Substitutions in a minibinder against a Candida Band 7 domain-containing protein

The target was a Band 7 domain-containing protein from Candida.

Target sequence: MFARSSLTLRQIQTRYIQRQLSTKPVPQFFQGVSSLPSNKIINFIPQEQQWVIERMGKFNRIAKEGPHFIYPLVEKIRQIHSLKESVLEIPPHNCITSEQDDITIDGVAWLKTTDPYKATYNIDDANFAIGELAQTTMRTEIGNLKFADVIQGRKALNEKIRDVINEAASNWGVECIRYEIKDISKI

Starting binder sequence: QEEKKLKKSKKSSFKKLFKEFAKDFKKEIKESKKKGGSEKKYKRDKRIKALKSILKALKKILKKKQ

Structure prediction before any mutation:
Amino acid sequence: MFARSSLTLRQIQTRYIQRQLSTKPVPQFFQGVSSLPSNKIINFIPQEQQWVIERMGKFNRIAKEGPHFIYPLVEKIRQIHSLKESVLEIPPHNCITSEQDDITIDGVAWLKTTDPYKATYNIDDANFAIGELAQTTMRTEIGNLKFADVIQGRKALNEKIRDVINEAASNWGVECIRYEIKDISKI
Amino acid sequence: QEEKKLKKSKKSSFKKLFKEFAKDFKKEIKESKKKGGSEKKYKRDKRIKALKSILKALKKILKKKQ
């Protein structure tokens, strides 16, 4: 009857620990690729990707699609950026309305890297920072609204949150194309 | 003017966000200095870095809209 729940708890704990142990600077945009390519001298960069290449610990170039020579001893792939639109899920979190209603809300942001240099050097993890920004912005905006206003004004909230994210994320070379509030539940 | 009112409303909104993130940042810094067995030091350090970046971006936005 309840055997499903015990496995889920272990799976959640394992996933949580694995995320804490990850120190890789590479974002999780690569459609199932979770690691950097090997240190080969000749590398083929897929379409819609740009690689940030460092030489002797300093920024050297942005490598675009096609074949590229990368010297393994003196050059390093600092970070790989996808230029394709990607999805960032904002996890369910609690907000309190102006009437002191407790609600749970989640959302989705559509993001696109516009400047791989800024996305690499101006911020450690743009997706994590955008996630934090989205959550706090939602909490702040919902705190000024009644529950009925959140439901009826969903479209206006989406646009406002997108604009706030864009203002901050432009410093990180990332554009938020669209933001959508998904589920809204009273507790 | 309606455009001036919109600009002031946006500036007020970003000031509010800055205060909220500054509050969160101070809270995370206090938690990181506690000696007790926090097993989430890596996650806290990552959140602190993100909050620094957000506060820097918001400060830049507020300075530009002076």
């Amino acid at each position: 009857m309840f055997a499903r729940s015990s496995l889920t708890l272990r799976q959640i704990q394992t996933r949580y620990i694995q995320r804490q142990l990850s120190t890789k600077p590479v974002p999780q945009f690569f459609q199932g690729v979770s690691s950097l390519p090997s240190n080969k001298i000749i590398n083929f960069i897929p379409q819609e990707q740009q690689w940030v290449i460092e030489r002797m610990g300093k920024f050297n170039r942005i490598a675009k699609e096609g074949p590229h020579f990368i010297y393994p001893l003196v050059e390093k792939i600092r970070q790989i950026h996808s230029l394709k639109e990607s999805v960032l899920e904002i996890p369910p979190h609690n907000c309190i309305t102006s009437e002191q209603d407790d609600i749970t809300i989640d959302g989705v942001a559509w993001l696109k890297t516009t400047d791989p240099y800024k996305a690499t050097y101006n911020i450690d993890d743009a997706n994590f920072a955008i996630g934090e920004l989205a959550q706090t912005t939602m909490r702040t905006e919902i705190g000024n609204l009644k529950f009925a206003d959140v439901i009826q004004g969903r479209k206006a909230l989406n646009e406002k949150i997108r604009d706030v994210i864009n203002e901050a994320a432009s410093n990180w070379g990332v554009e938020c194309i669209r933001y959508e509030i998904k589920d809204i539940s009273k507790i | 003017q309606e455009e001036k009112k919109l600009k002031k409303s946006k500036k007020s909104s970003f000031k509010k966000l800055f205060k909220e993130f500054a509050k969160d940042f101070k809270k995370e810094i206090k938690e990181s200095k506690k000696k007790g067995g926090s097993e989430k030091k890596y996650k806290r350090d990552k959140r602190i870095k993100a909050l620094k970046s957000i506060l820097k971006a918001l400060k830049k936005i507020l300075k530009k809209k002076q």

All structures, and all verdicts on whether binding rose, fell or held, were computed rather than measured.

The first candidate changed the binder by K to E at position 5, S to L at 13, S to G at 38 and I to L at 54, and was predicted to bind better. In helix 1, L13 packed against target E141 and K160, which serine had only grazed, so added nonpolar surface may have helped. In helix 2, L54 kept isoleucine's contacts with target A129, L133 and W172. Positions 5 and 38 made no lasting contact, and binder K16 lost its hydrogen bond to target N144. All four substitutions were carried forward as the reference.

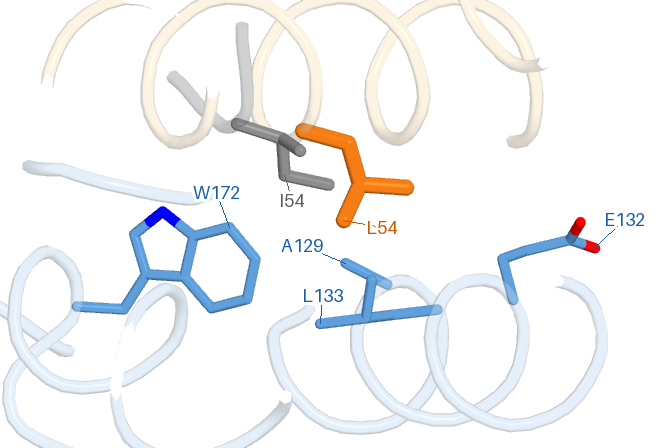
I to L at position 54 beside target A129, L133 and W172, with the old side chain gray, the new one orange and target residues blue. Each close-up shows one of several predicted models, with close polar atoms joined by dashes; the text follows the consensus of the predictions, so the two can differ.

Substituting E to I at position 20, R to H at 47 and L to Y at 51 lowered predicted affinity. The shorter, largely neutral H47 stayed against target F128 but lost arginine's salt bridge to target E132. Y51 newly reached both residues, hydrogen bonding to E132, though perhaps without compensating for the charge pair. I20 still met target T136.

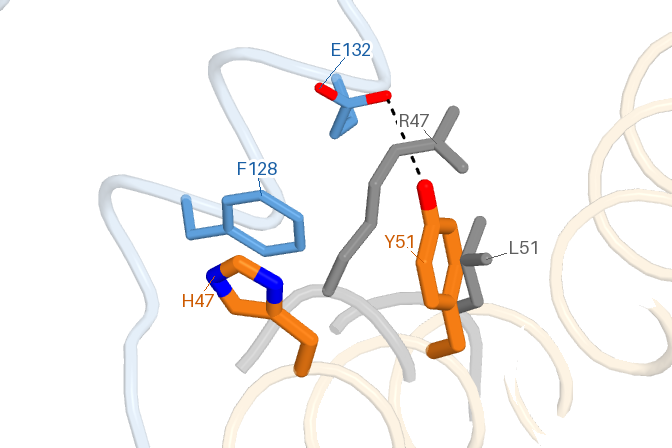
R to H at position 47 and L to Y at 51, with target F128 and E132.

With F to W at position 14, K to H at 46 and A to L at 50, the next candidate ranked far lower. W14 added target L133 and A168 to phenylalanine's contacts with V164 and E167. H46, however, lost both target F128 and the salt bridge to D125, while L50 traded target A129 for D124 and D125. The lost charge pair or the added bulk may have been responsible.

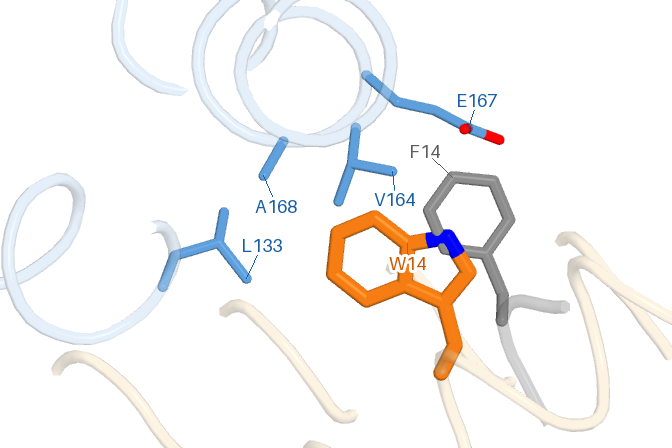
F to W at position 14, with target L133, V164, E167 and A168.

L to E at position 17, K to Q at 43, R to Y at 47 and K to R at 49 were together predicted to be severely damaging. No reliable bound arrangement emerged. Binder L17 had rested on target T136 and T137, where burying a charge would probably be costly, and tyrosine could not reproduce the salt bridge of binder R47.

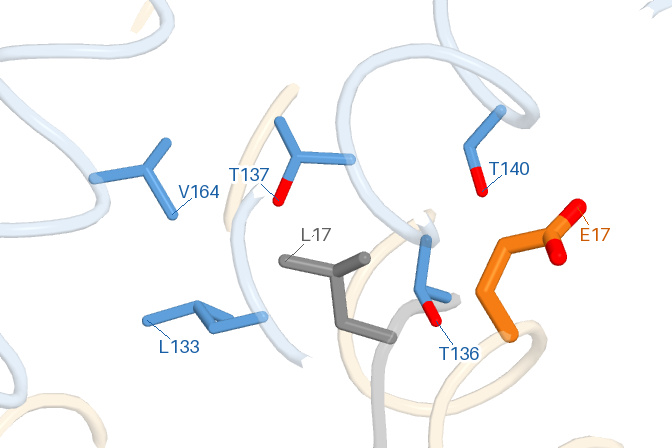
L to E at position 17, overlaid on the reference pose near target T136 and T137.

A candidate with F to Y at position 14, I to L at 61 and K to Y at 65 ranked higher. Y14 kept its ring against target V164 and E167 and added a hydrogen bond to E167. Y65 also packed against and hydrogen bonded to E167, where lysine had made no stable contact, and L61 preserved the contacts with target E167 and A168. Binder K10 gained a salt bridge to target D163 and binder K64 one to E167, although binder L13 loosened. This polar network plausibly explained the gain, and the candidate became the reference.

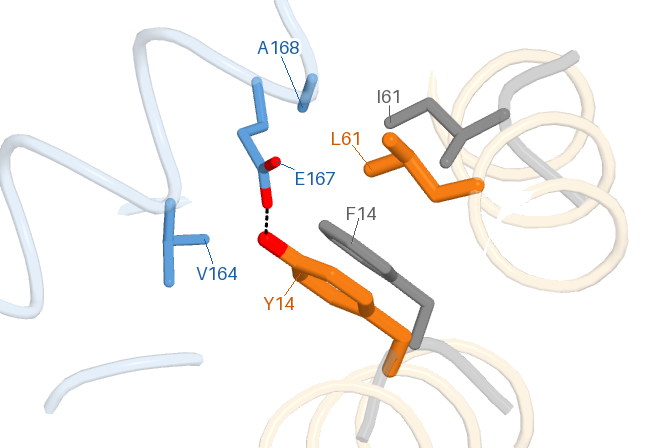
F to Y at position 14 and I to L at 61, with target V164, E167 and A168.

Predicted binding weakened sharply with Y to Q at position 14, E to R at 20, F to M at 21 and Y to F at 65. Both tyrosine hydrogen bonds to target E167 disappeared, and Q14 no longer reached target V164. M21 retained phenylalanine's contacts with target E132, L133 and T136, while R20 left T136 to hydrogen bond with T140. The binder shifted and lost the salt bridge from its K46, so the cost may have been spread across the interface.

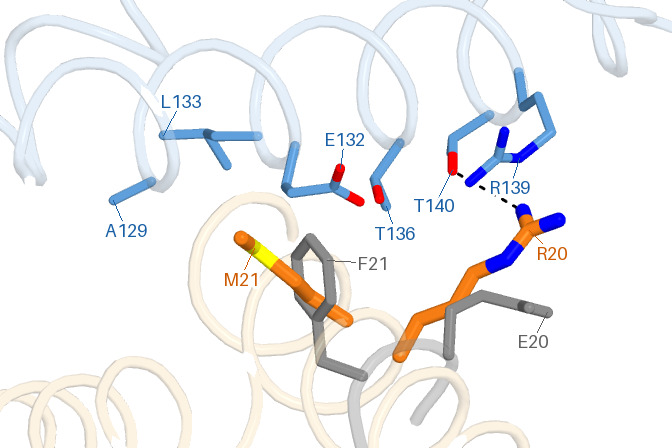
F to M at position 21 and E to R at 20, with target E132, L133, T136 and T140.

The candidate carrying K to N at position 10, L to H at 13, Y to R at 14 and A to M at 57 was predicted to bind much worse. Its placement was uncertain. Neutral asparagine could not keep lysine's salt bridges to target D163 and E167, and arginine removed the ring beside target V164, either of which could have mattered.

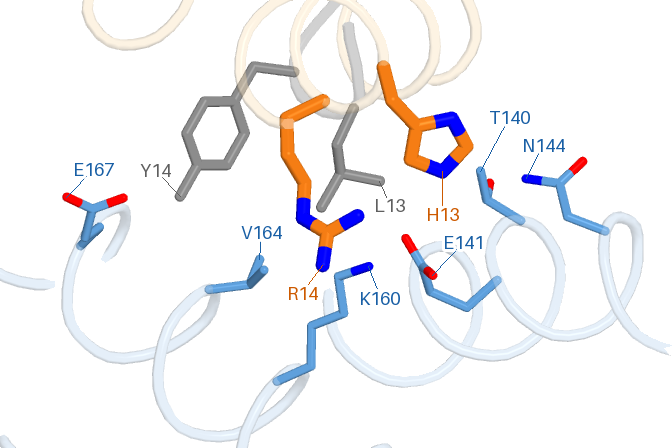
Y to R at position 14 and L to H at 13, overlaid on the reference pose near target E141, V164 and E167.

Predicted affinity was also far lower with K to R at position 10, R to W at 47 and S to L at 53. The model found no dependable docking. Position 10 kept its charge, but tryptophan gave up the one that had paired with target E132, and leucine added bulk near target I123 and W172.

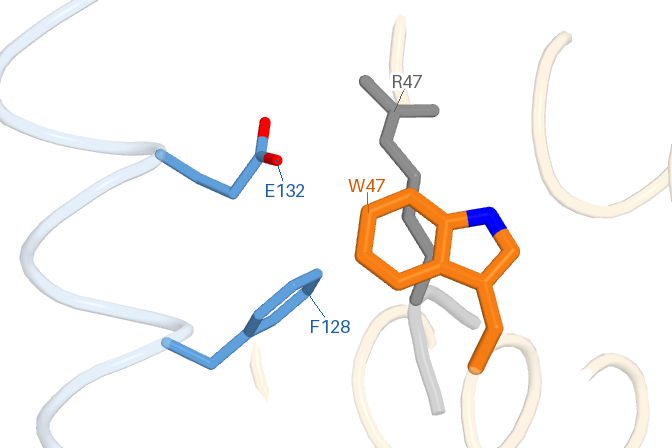
R to W at position 47, overlaid on the reference pose beside target F128 and E132.

Combining L to N at position 17, A to I at 50 and Y to H at 65 was predicted to weaken binding greatly. The complex was poorly defined. Asparagine made the contact with target T136 and T137 polar, branched isoleucine may have crowded target F128 and A129, and histidine may have been too short to reach target E167.

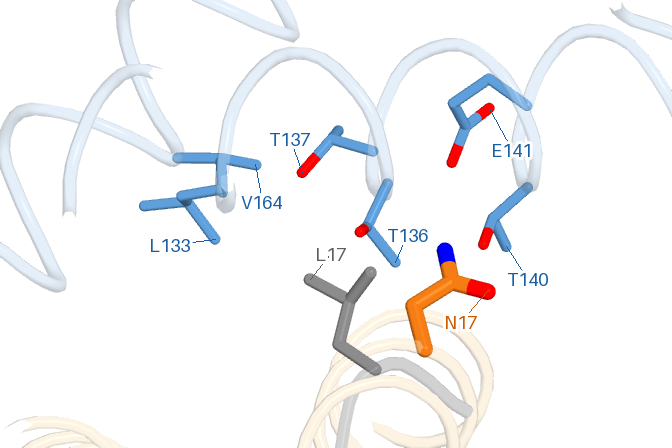
L to N at position 17, overlaid on the reference pose near target T136 and T137.

A to M at position 50, S to G at 53, L to K at 54 and L to F at 61 gave a much lower ranking. No convincing complex formed in the prediction. Lysine would have brought a charge into the hydrophobic patch of target A129, L133 and W172, and glycine may have destabilized binder helix 2.

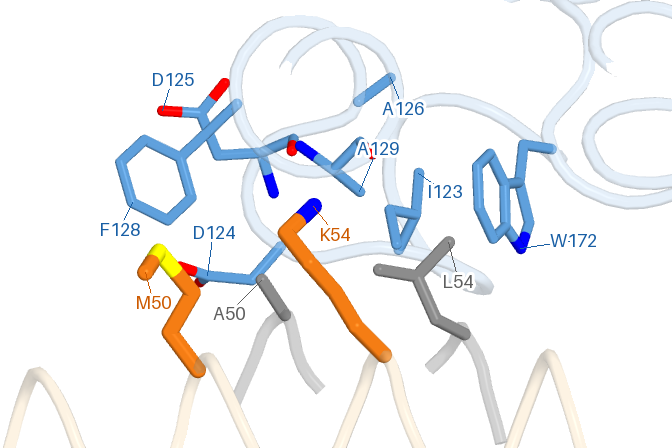
L to K at position 54 and A to M at 50, overlaid on the reference pose near target F128, A129 and W172.

The set of K to I at position 10, E to Q at 20 and A to M at 57 was predicted to be strongly damaging. I10 lost the salt bridges to target D163 and E167, while Q20 stayed on target T136. M57 reached target W172 as well as A168, but this did not appear to offset the missing charge pairs and may itself have caused crowding.

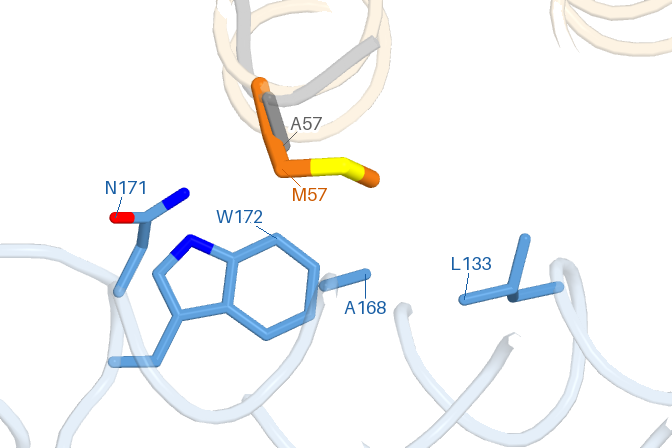
A to M at position 57, with target A168, N171 and W172.

The candidate with A to S at position 50, A to L at 57 and K to M at 60 ranked well below the reference. S50 lost target A129, and M60, like lysine, only brushed target N171. L57 gained target N171 and W172, but binder Y14 and L61 lost target V164 and A168, respectively. The larger side chain may have propped the surfaces apart.

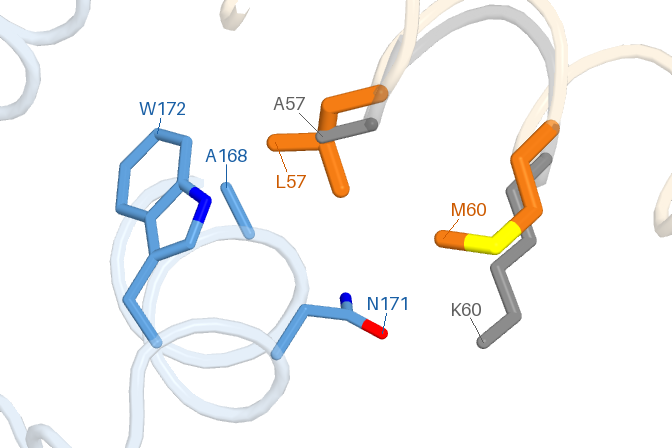
A to L at position 57 and K to M at 60, with target A168, N171 and W172.

Predicted affinity fell steeply after K to H at position 10, L to V at 13 and L to D at 54. The binder could not be placed reliably. Aspartate, like lysine earlier, probably suited the nonpolar site at target L133 and W172 poorly, and histidine was unlikely to sustain the salt bridges of binder K10.

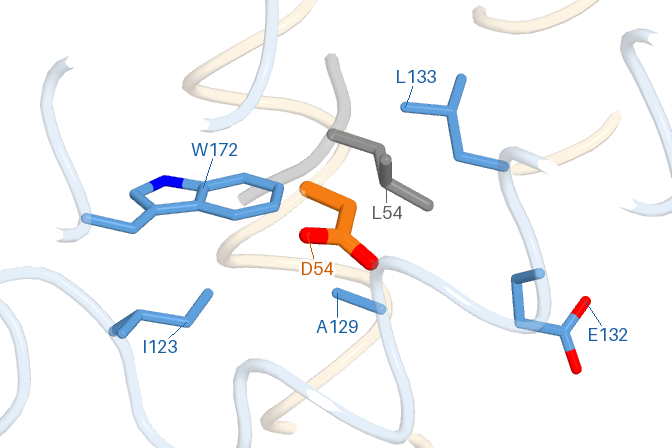
L to D at position 54, overlaid on the reference pose near target A129, L133 and W172.

E to V at position 39, K to R at 46 and S to A at 53 were predicted to be tolerated, ranking about level with the reference. R46 kept the salt bridge to target D125 and the contact with F128, suggesting that either long, basic side chain served. A53 settled against target I123 and W172, and position 39 stayed off the interface. The substitutions were not carried forward.

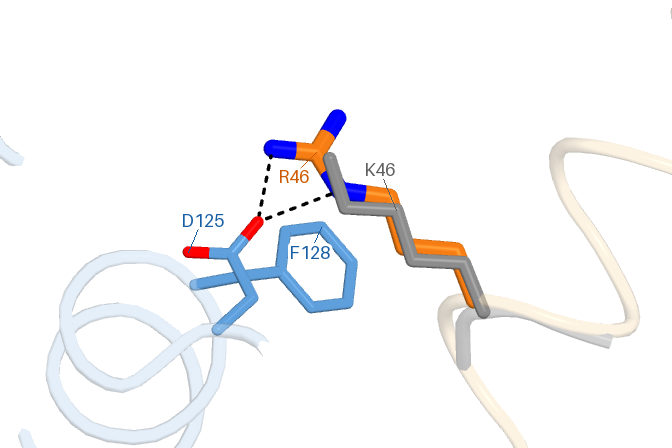
K to R at position 46, with target D125 and F128.

A candidate with L to M at position 13, L to F at 17 and Y to M at 65 was predicted to bind far worse. It had no well-defined binding mode. Phenylalanine was hydrophobic but perhaps the wrong shape for target T136 and T137, and M65 lacked the hydroxyl that had bonded to target E167.

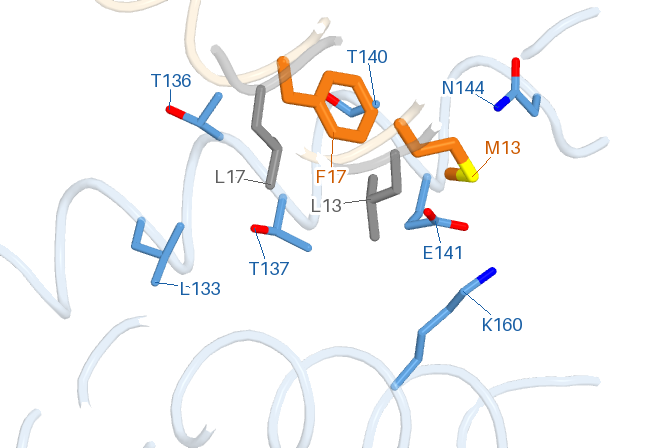
L to F at position 17 and L to M at 13, overlaid on the reference pose near target T136, T137 and E141.

The fifth candidate was the best overall, ranking above the start with a confidently predicted interface. It carried E5, L13, Y14, G38, L54, L61 and Y65 as its substitutions.

Its sequence was: QEEKELKKSKKSLYKKLFKEFAKDFKKEIKESKKKGGGEKKYKRDKRIKALKSLLKALKKLLKKYQ

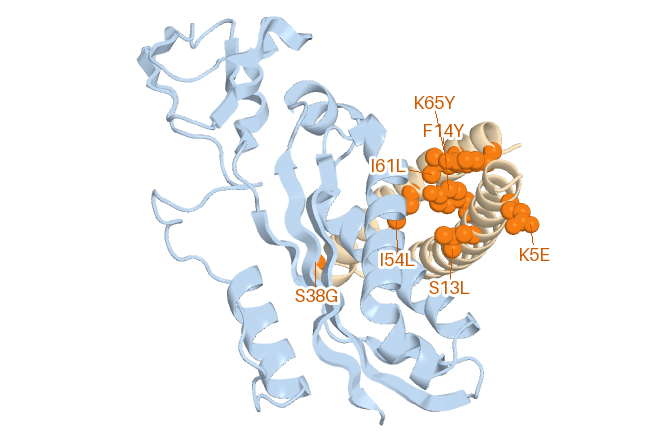
The final complex, with the target pale blue, the binder pale orange and side chains that differ from the start as orange spheres.

Because substitutions always came in groups, preferences at single positions remained inferences. The predictions favored a hydrophobic center, with binder L17 on target T136 and T137, F21 on L133, L54 on A129, L133 and W172, and L61 on A168, plus small alanines at binder positions 50 and 57. Around it they favored positive charges facing the target's acidic residues: binder K10 to D163 and E167, K64 to E167, K or R at 46 to D125, and R47 to E132. Tyrosines at binder positions 14 and 65 supplied both packing and hydrogen bonds to target E167. The changes to avoid, on these predictions, were a charge at 54, polar or bulkier residues at 17, larger side chains at 50 or 57, and loss of the basic groups or tyrosine hydroxyls.